Design review of a nanobody against a MoaD family protein

The nanobody covered a largely nonpolar surface of strands, helical segments and loops, with a few charged side chains, on a MoaD family protein from Bacteria candidate phyla. All structures and binding outcomes here were model predictions, and experiments might show something different.

Target sequence: MAVRVYIPTPFRRATKNKDQVELEAADIRRLLEQLEAEFSGLRGLVRNEQGEVHDHVNIYVNSEAIEALQGLATPLKDGDEVAIIPALAGGR

Starting nanobody: QVQLQESGGGLVQPGGSLRLSCAASGFTFSDYDMSWVRQAPGEGREWVSYIHPGFNITYYADSVKGRFTIARDNVKNTLYLLMDSLKSDDTAVYYCARLKEDVGSIGDVDHFDVWGQGTQVTVSS

The two are predicted to dock like this:
């Protein structure tokens, strides 16, 4: 019923060592809000104060980067897999 | 000593293929997320691909998706980048990089703590 979120090793201290988290959300923005509400240690690591994803972090839905989709408005459905992947600042 | 050593670069024609290798030593390779990063002449570094330490979980930059494959052999302590359908835009020095175990604070934009010396890939007719 839920969306599965993959948490890579560099972020796992903030998710209490969980490598996967299941959440229900209609889009990526709400998913990130719920994730940060459940794991306050993630605040600021994935998104800046304006709620935008950092240049050095990539978010994928089913292997597609959200920049190739609808960004934070990308809709989610049951069974979608989301990954939060550290990258390099300045990457597009 | 913690080290990453890339090899397998070279000169190749457009449409060609190469396999890059990255030998890891001095640390428990199977514990670390790994990435490939490249730097074209006169440009900044560009993240290319990511691989999970224990599962076959991989992600790619849009510029290489469908053409490149990241792989690892945790017995041989080696990371690979299989490059197909190479284009002139792929000309770069390719680095393997180890991700940190913990990124710490909000201001820490540096996700990588060990870098190789790089291997040159040149795609030219």
């Amino acid at each position: 019923m839920a969306v599965r979120v993959y948490i890579p090793t560099p972020f796992r201290r903030a998710t209490k060592n969980k490598d996967q988290v299941e959440l229900e959300a209609a889009d990526i923005r709400r998913l990130l809000e719920q994730l940060e509400a459940e794991f306050s240690g993630l605040r600021g690591l994935v998104r800046n104060e304006q709620g935008e994803v950092h240049d050095h972090v990539n978010i994928y839905v089913n292997s597609e980067a959200i920049e190739a989709l609808q960004g934070l408005a990308t809709p989610l459905k049951d069974g979608d897999e989301v990954a939060i992947i550290p990258a390099l600042a300045g990457g597009r | 000593q913690v080290q990453l050593q890339e090899s397998g670069g070279g000169l190749v024609q457009p449409g060609g293929s190469l396999r890059l290798s990255c030998a890891a030593s001095g640390f428990t390779f199977s514990d670390y997320d790994m990435s490939w990063v490249r730097q074209a002449p006169g440009e900044g570094r560009e993240w290319v691909s990511y691989i999970h330490p224990g599962f076959n979980i991989t992600y790619y930059a849009d510029s290489v998706k469908g053409r490149f494959t990241i792989a690892r052999d945790n017995v041989k302590n080696t990371l690979y980048l299989l490059m197909d359908s190479l284009k002139s835009d792929d000309t770069a020095v390719y680095y393997c990089a180890r991700l940190k175990e913990d990124v710490g604070s909000i201001g820490d934009v540096d996700h990588f703590d060990v870098w190789g010396q790089g291997t040159q890939v040149t795609v030219s007719s």

The site included target strand residues Y6, V57, Y60, I85 and P86, helical residues T9, P10, F11 and R13, and loop residues L45, H56, E64 and L88. Numbering is sequential along each chain and follows no antibody scheme. Each design was made from the parent sequence, meaning the best one up to that point.

1. P53→H + F112→V changed a CDR2 proline that grazed target T9 and a CDR3 ring that rested on target A87 and L88. Under this variant, interaction with the target was predicted to be strongly disfavoured. The binder could not be placed reliably. Valine may have been too small to cover A87 and L88, but neither mutation was tested alone.

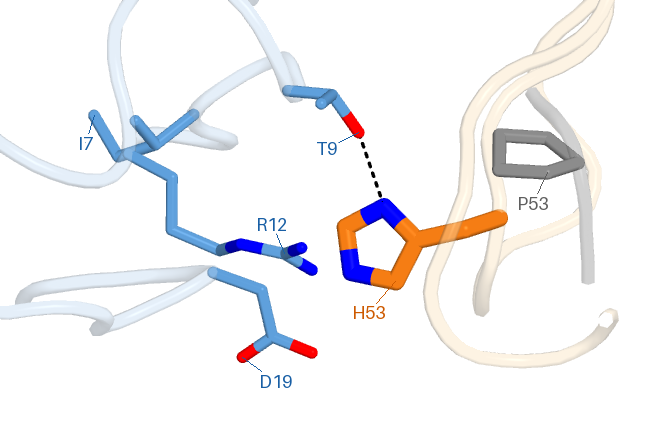
P53→H is shown with the old side chain in gray, the new one in orange, and target I7, T9, R12 and D19 in blue. Dashes in these pictures mark polar contacts in a single prediction; the discussion ignores those that don't recur across predictions.

2. G104→F + H111→D altered CDR3, where G104 had no lasting target contact and H111 lay against target H56 and P86, hydrogen bonding to the H56 backbone. Once the pair was introduced, the modelled interaction weakened sharply. No dependable pose emerged, and either the added bulk or the new charge could have been responsible.

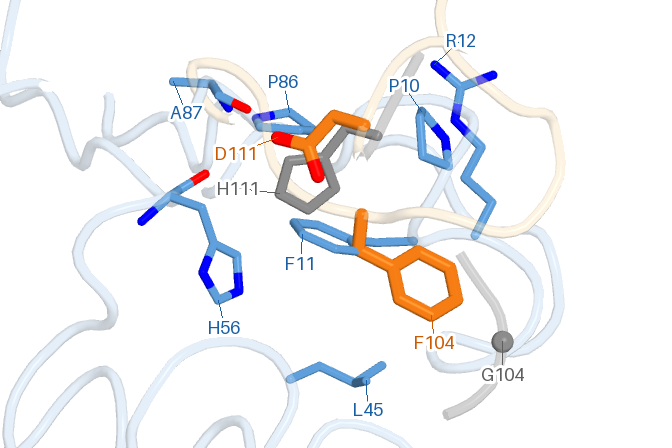
G104→F + H111→D is overlaid on the parent's pose, near target P10, F11, H56 and P86.

3. D33→S + H111→N replaced the CDR1 aspartate that hydrogen bonded to the side chain and backbone of target T9, along with the histidine beside target H56 and P86. Predicted binding deteriorated greatly versus the parent sequence. The pose was uncertain, but these smaller polar residues may have failed to reach the original hydrogen bond partners.

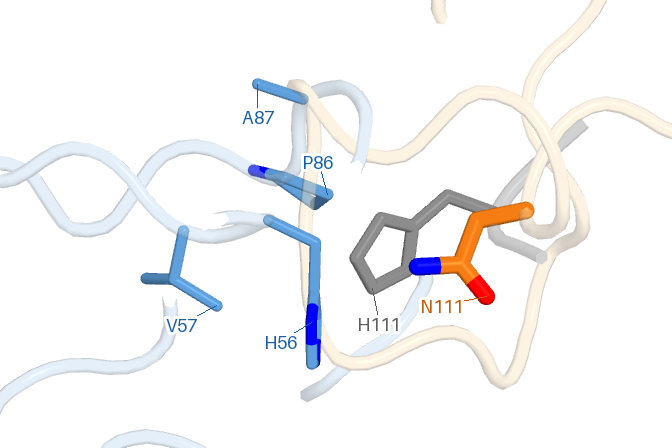
H111→N is overlaid on the parent's pose, beside target H56, V57, P86 and A87.

4. H111→D alone changed the histidine that met target H56 and P86. Our model estimated that it greatly diminished binding. D111 still touched P86 but lost H56, including the backbone hydrogen bond. A carboxylate cannot donate such a bond and is costly to bury, which probably explained the loss. This mutation could by itself have accounted for design 2.

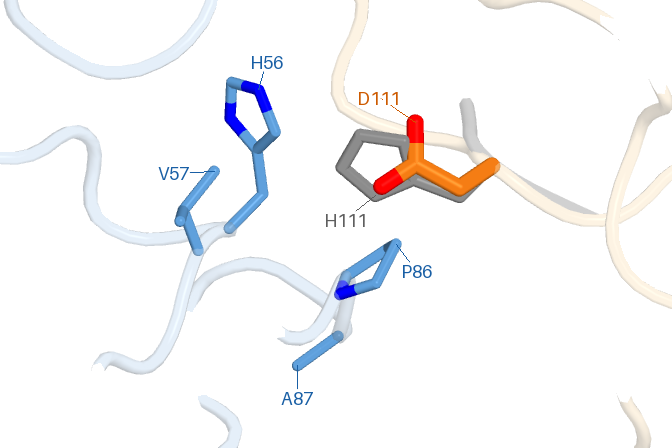
H111→D is shown with target H56, V57, P86 and A87.

5. D102→M + S105→G replaced a CDR3 aspartate that formed a salt bridge with target R13 and a serine that brushed target L45. Under this variant, the predicted interaction was essentially unaffected, and the parent sequence was kept. M102 still lay against R13, and G105 stayed near L45. Elsewhere, binder D62 no longer sat near the like charge of target E64, and binder W115 lost target L88. The salt bridge appeared dispensable here, perhaps because contact with R13 survived.

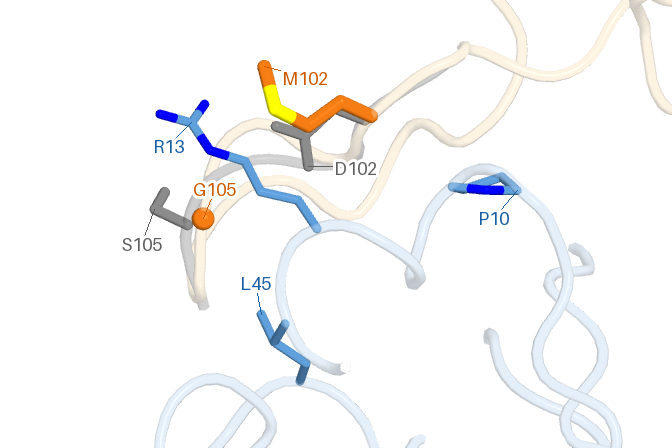
D102→M + S105→G is shown with target P10, R13 and L45.

6. Y59→A + V103→P changed a CDR2 tyrosine lying across target Y60, A83 and I85, and a CDR3 valine that contacted target P10 and F11 and shared a backbone hydrogen bond with P10. Once both were introduced, the computed interaction weakened severely. No reliable complex was obtained. Alanine lacks the ring and proline lacks a backbone NH, so either could have removed an anchor.

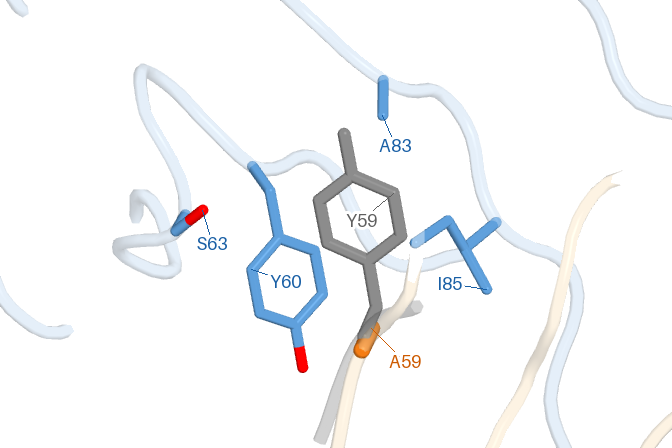
Y59→A is shown with target Y60, S63, A83 and I85.

7. Y59→P + H111→A replaced the tyrosine on target Y60, A83 and I85 and the histidine on target H56 and P86. Predicted binding deteriorated versus the parent sequence. P59 kept only Y60, and A111 only P86. Binder Y50 also lost target Y6 and P8, while binder F55 picked up target Y6 and D19. The smaller residues probably covered the strands less well and let CDR2 shift.

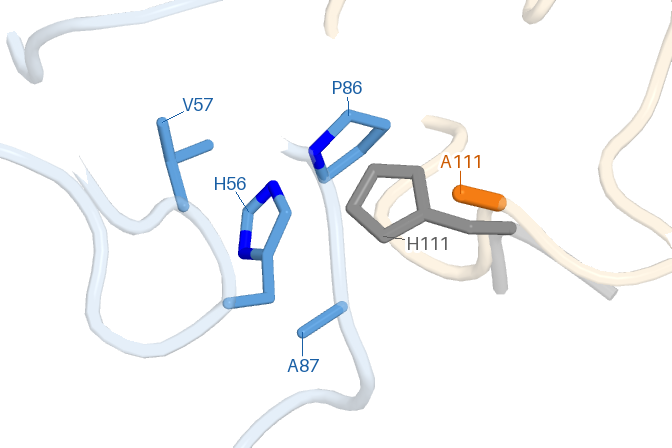
H111→A is shown with target H56, V57, P86 and A87.

8. E101→V + D102→L changed neighbouring CDR3 acids, the first skimming target T9 and P10 and the second paired with target R13. Our model estimated that the mutations diminished binding. V101 only grazed T9, and L102 only grazed P10 and R13. Unlike methionine in design 5, leucine gave up close contact with R13 as well as the salt bridge. That may have mattered, although E101→V could also have contributed.

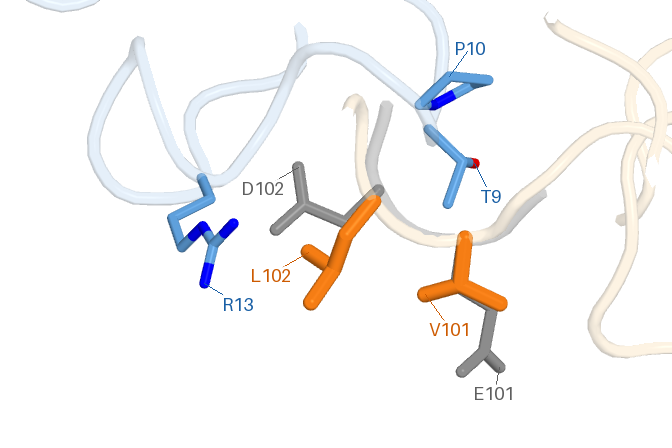
E101→V + D102→L is shown with target T9, P10 and R13.

9. D33→L + Y50→V replaced the hydrogen bond partner of target T9 and a CDR2 tyrosine that hydrogen bonded to target Y6 while resting on Y6, P8 and I85. Under this variant, interaction was predicted to be heavily disfavoured. The model settled on no clear pose. Neither new side chain can hydrogen bond, a plausible cost at both positions.

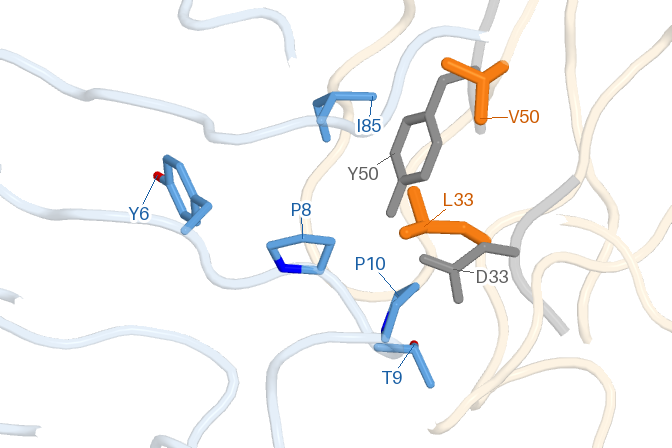
D33→L + Y50→V is shown with target Y6, P8, T9 and I85.

10. L99→K + G104→I changed a CDR3 leucine seated on target P10 and P86 and a glycine with no regular partner. Once these were introduced, the modelled interaction weakened greatly. The new contacts could not be established. A charge against the prolines, or a branched residue where the loop needed glycine, might have been the cause.

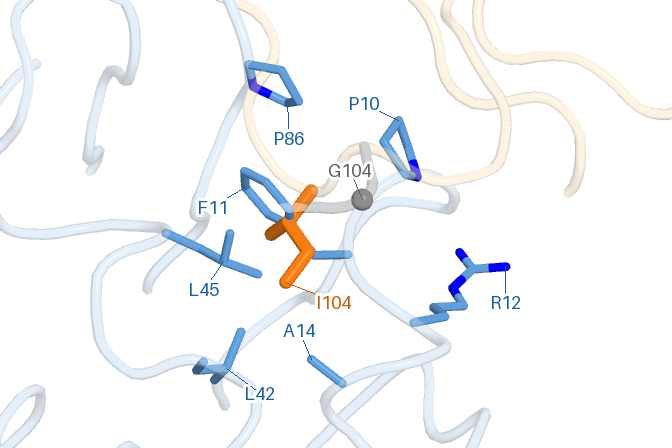
G104→I is overlaid on the parent's pose, near target P10, F11, L45 and P86.

11. D33→Y put an aromatic ring in place of the aspartate bonded to target T9. Predicted binding deteriorated sharply versus the parent sequence. No trustworthy pose resulted, but this single mutation suggested that the site suited a short hydrogen bond acceptor and had little room for tyrosine.

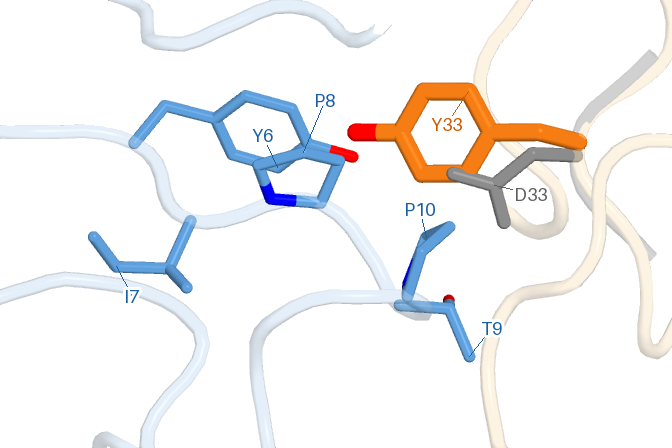
D33→Y is overlaid on the parent's pose, near target Y6, P8, T9 and P10.

12. H111→F exchanged the histidine that touched target P86 and bonded to the backbone of target H56. Our model estimated that it boosted binding, and this design became the parent sequence. F111 gave up the hydrogen bond but kept H56 and P86 and reached target F11 and V57. Binder D33 gained close contact with target T9, while the D62 and W115 contacts dropped away as in design 5. Filling this pocket with a nonpolar ring was apparently worth more than the hydrogen bond.

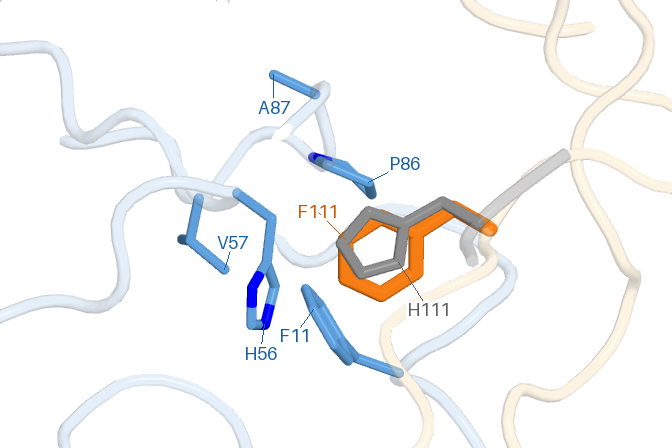
H111→F is shown with target F11, H56, V57, P86 and A87.

13. L99→I + K100→R changed the leucine on target P10 and P86 and a lysine that lightly touched target T9 and P10. Under this variant, interaction was predicted to be favoured, and both mutations were carried forward. I99 held both prolines, and R100 only brushed P10. Binder F111 gained P10, and binder Y50 traded target P8 for P86. Binder I106 lost target G44, and binder D62 again neared target E64. A closer fit around the prolines was a possible reason, though neither mutation could be credited alone.

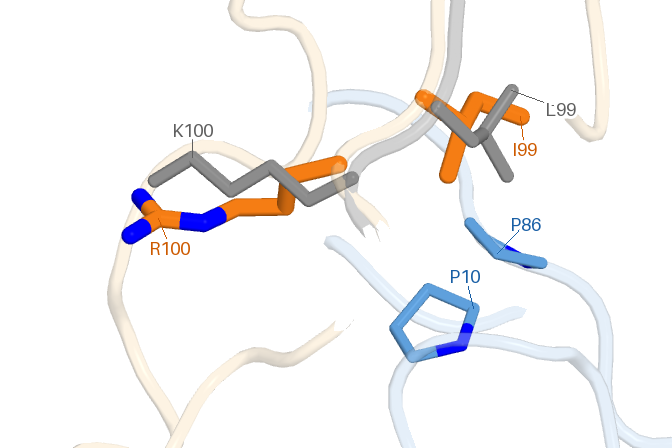
L99→I + K100→R is shown with target P10 and P86.

14. Y50→M + G107→H replaced the tyrosine that bonded to target Y6 and lay on Y6, I85 and P86, plus a CDR3 glycine at the edge of target L45. Once they were introduced, the computed interaction weakened greatly. The binder's placement was uncertain. Loss of the tyrosine's ring and hydroxyl would fit design 9, but crowding by H107 remained possible.

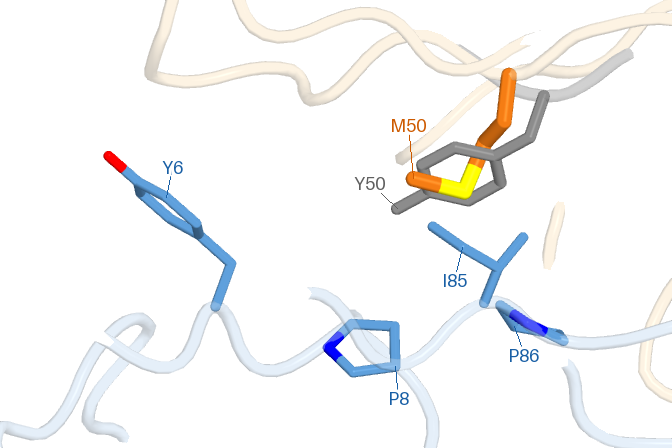
Y50→M is shown with target Y6, P8, I85 and P86.

15. F55→G + I57→L altered CDR2, where F55 had no persistent target contact and I57 leaned on target Y6. Predicted binding improved over the parent sequence, and both mutations were kept. G55 likewise had no regular partner, and L57 still met Y6. Binder Y59 gained target S63, binder I106 gained target L45, and binder D62 was no longer close to target E64. Contacts at the mutated positions did not explain the gain, which may have come from a small adjustment of the loop.

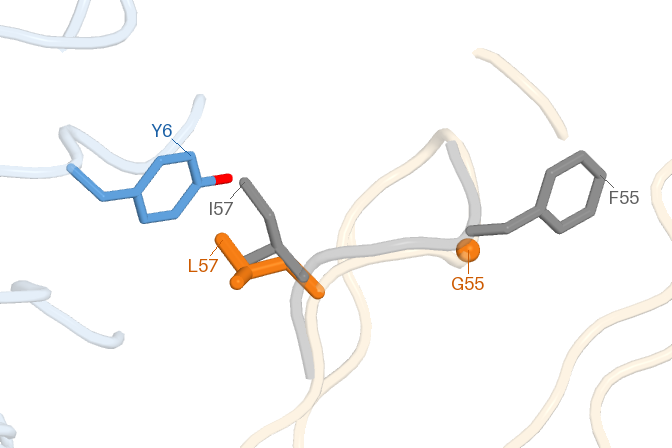
F55→G + I57→L is shown with target Y6.

16. I106→V + F111→D changed the isoleucine on target L45 and the ring nestled among target P10, F11, H56, V57 and P86. Our model estimated that this greatly diminished binding. V106 scarcely reached L45 and D111 retained only P86, although binder W115 regained target L88. Given design 4, aspartate in the nonpolar pocket was probably the main cost.

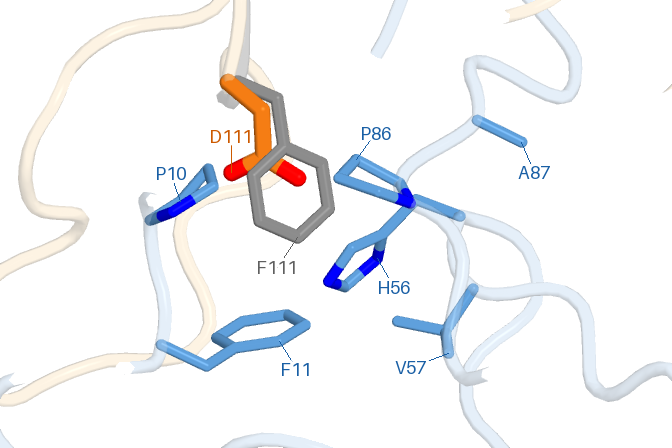
F111→D is shown with target P10, F11, H56, V57 and P86.

17. Y50→I + Y59→I replaced the tyrosine on target Y6, I85 and P86 and the tyrosine on target Y60, S63, A83 and I85. Under this variant, interaction was predicted to be strongly disfavoured. No pose could be trusted. Isoleucine is hydrophobic, but it probably could not match the rings' reach or replace the hydrogen bond to Y6.

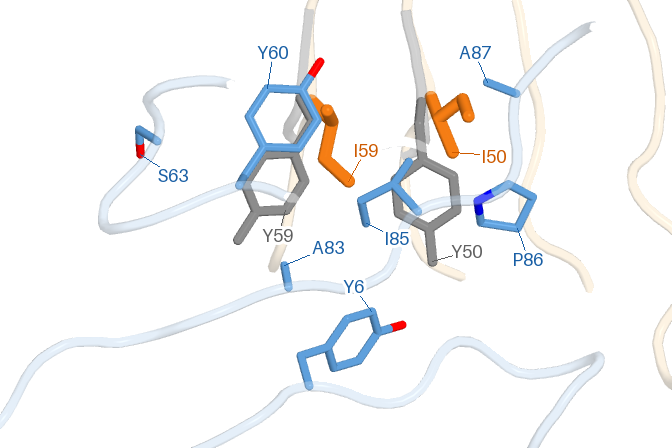
Y50→I + Y59→I is overlaid on the parent's pose, near target Y6, Y60, I85 and P86.

18. D33→Y was made again, now in the updated parent sequence, where the aspartate still bonded to target T9. Once it was introduced, the modelled interaction weakened severely. As in design 11, no reliable pose was found, suggesting that gains elsewhere could not offset tyrosine here.

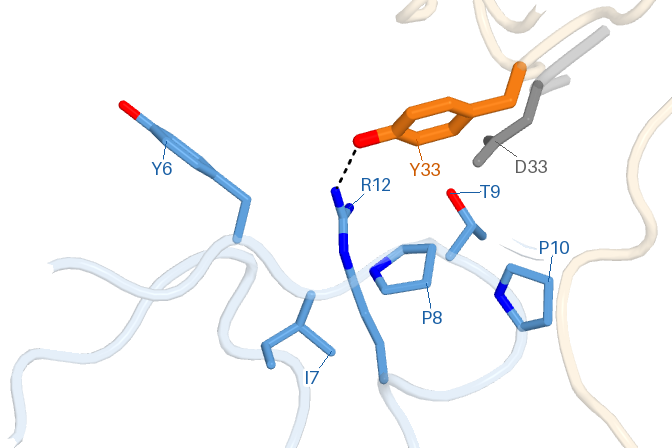
D33→Y is shown with target Y6, P8, T9, P10 and R12.

Design 15 was the best overall, carrying F55→G + I57→L + L99→I + K100→R + H111→F. It was predicted to bind far better than the starting nanobody, and its interface was modelled with confidence.

Final sequence: QVQLQESGGGLVQPGGSLRLSCAASGFTFSDYDMSWVRQAPGEGREWVSYIHPGGNLTYYADSVKGRFTIARDNVKNTLYLLMDSLKSDDTAVYYCARIREDVGSIGDVDFFDVWGQGTQVTVSS

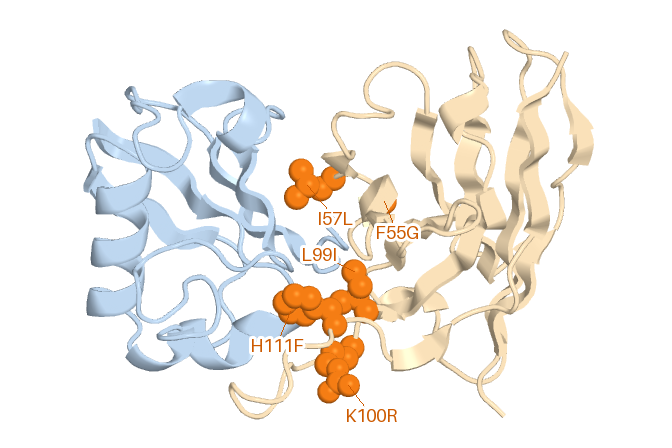
The final complex is shown with the target in pale blue, the binder in pale orange, and side chains that differ from the start as orange spheres.

Against this target, the predictions most clearly favoured a nonpolar ring at binder position 111, in the pocket lined by target P10, F11, H56, V57 and P86, and a short acceptor, D33, facing target T9. On the less direct evidence of paired mutations, they favoured binder tyrosines at 50 and 59 across the target's strands, an aliphatic residue at 99 on its prolines, V103 with its backbone bond to target P10, and F112 on target A87 and L88. Binder I99 with R100, and G55 with L57, helped as pairs. Position 102 accepted aspartate or, alongside G105, methionine, both of which stayed against target R13.

The binder's framework also contributed contacts, though these were never mutated. V37 and W47 covered target L88, the backbone of binder Y60 bonded to target Y60, and K65 paired with target E64. The predictions argued most directly against aspartate at binder position 111 and tyrosine at 33, and more tentatively against lysine at 99, proline at 103, bulk at 104, and removing the rings at 50, 59 or 112.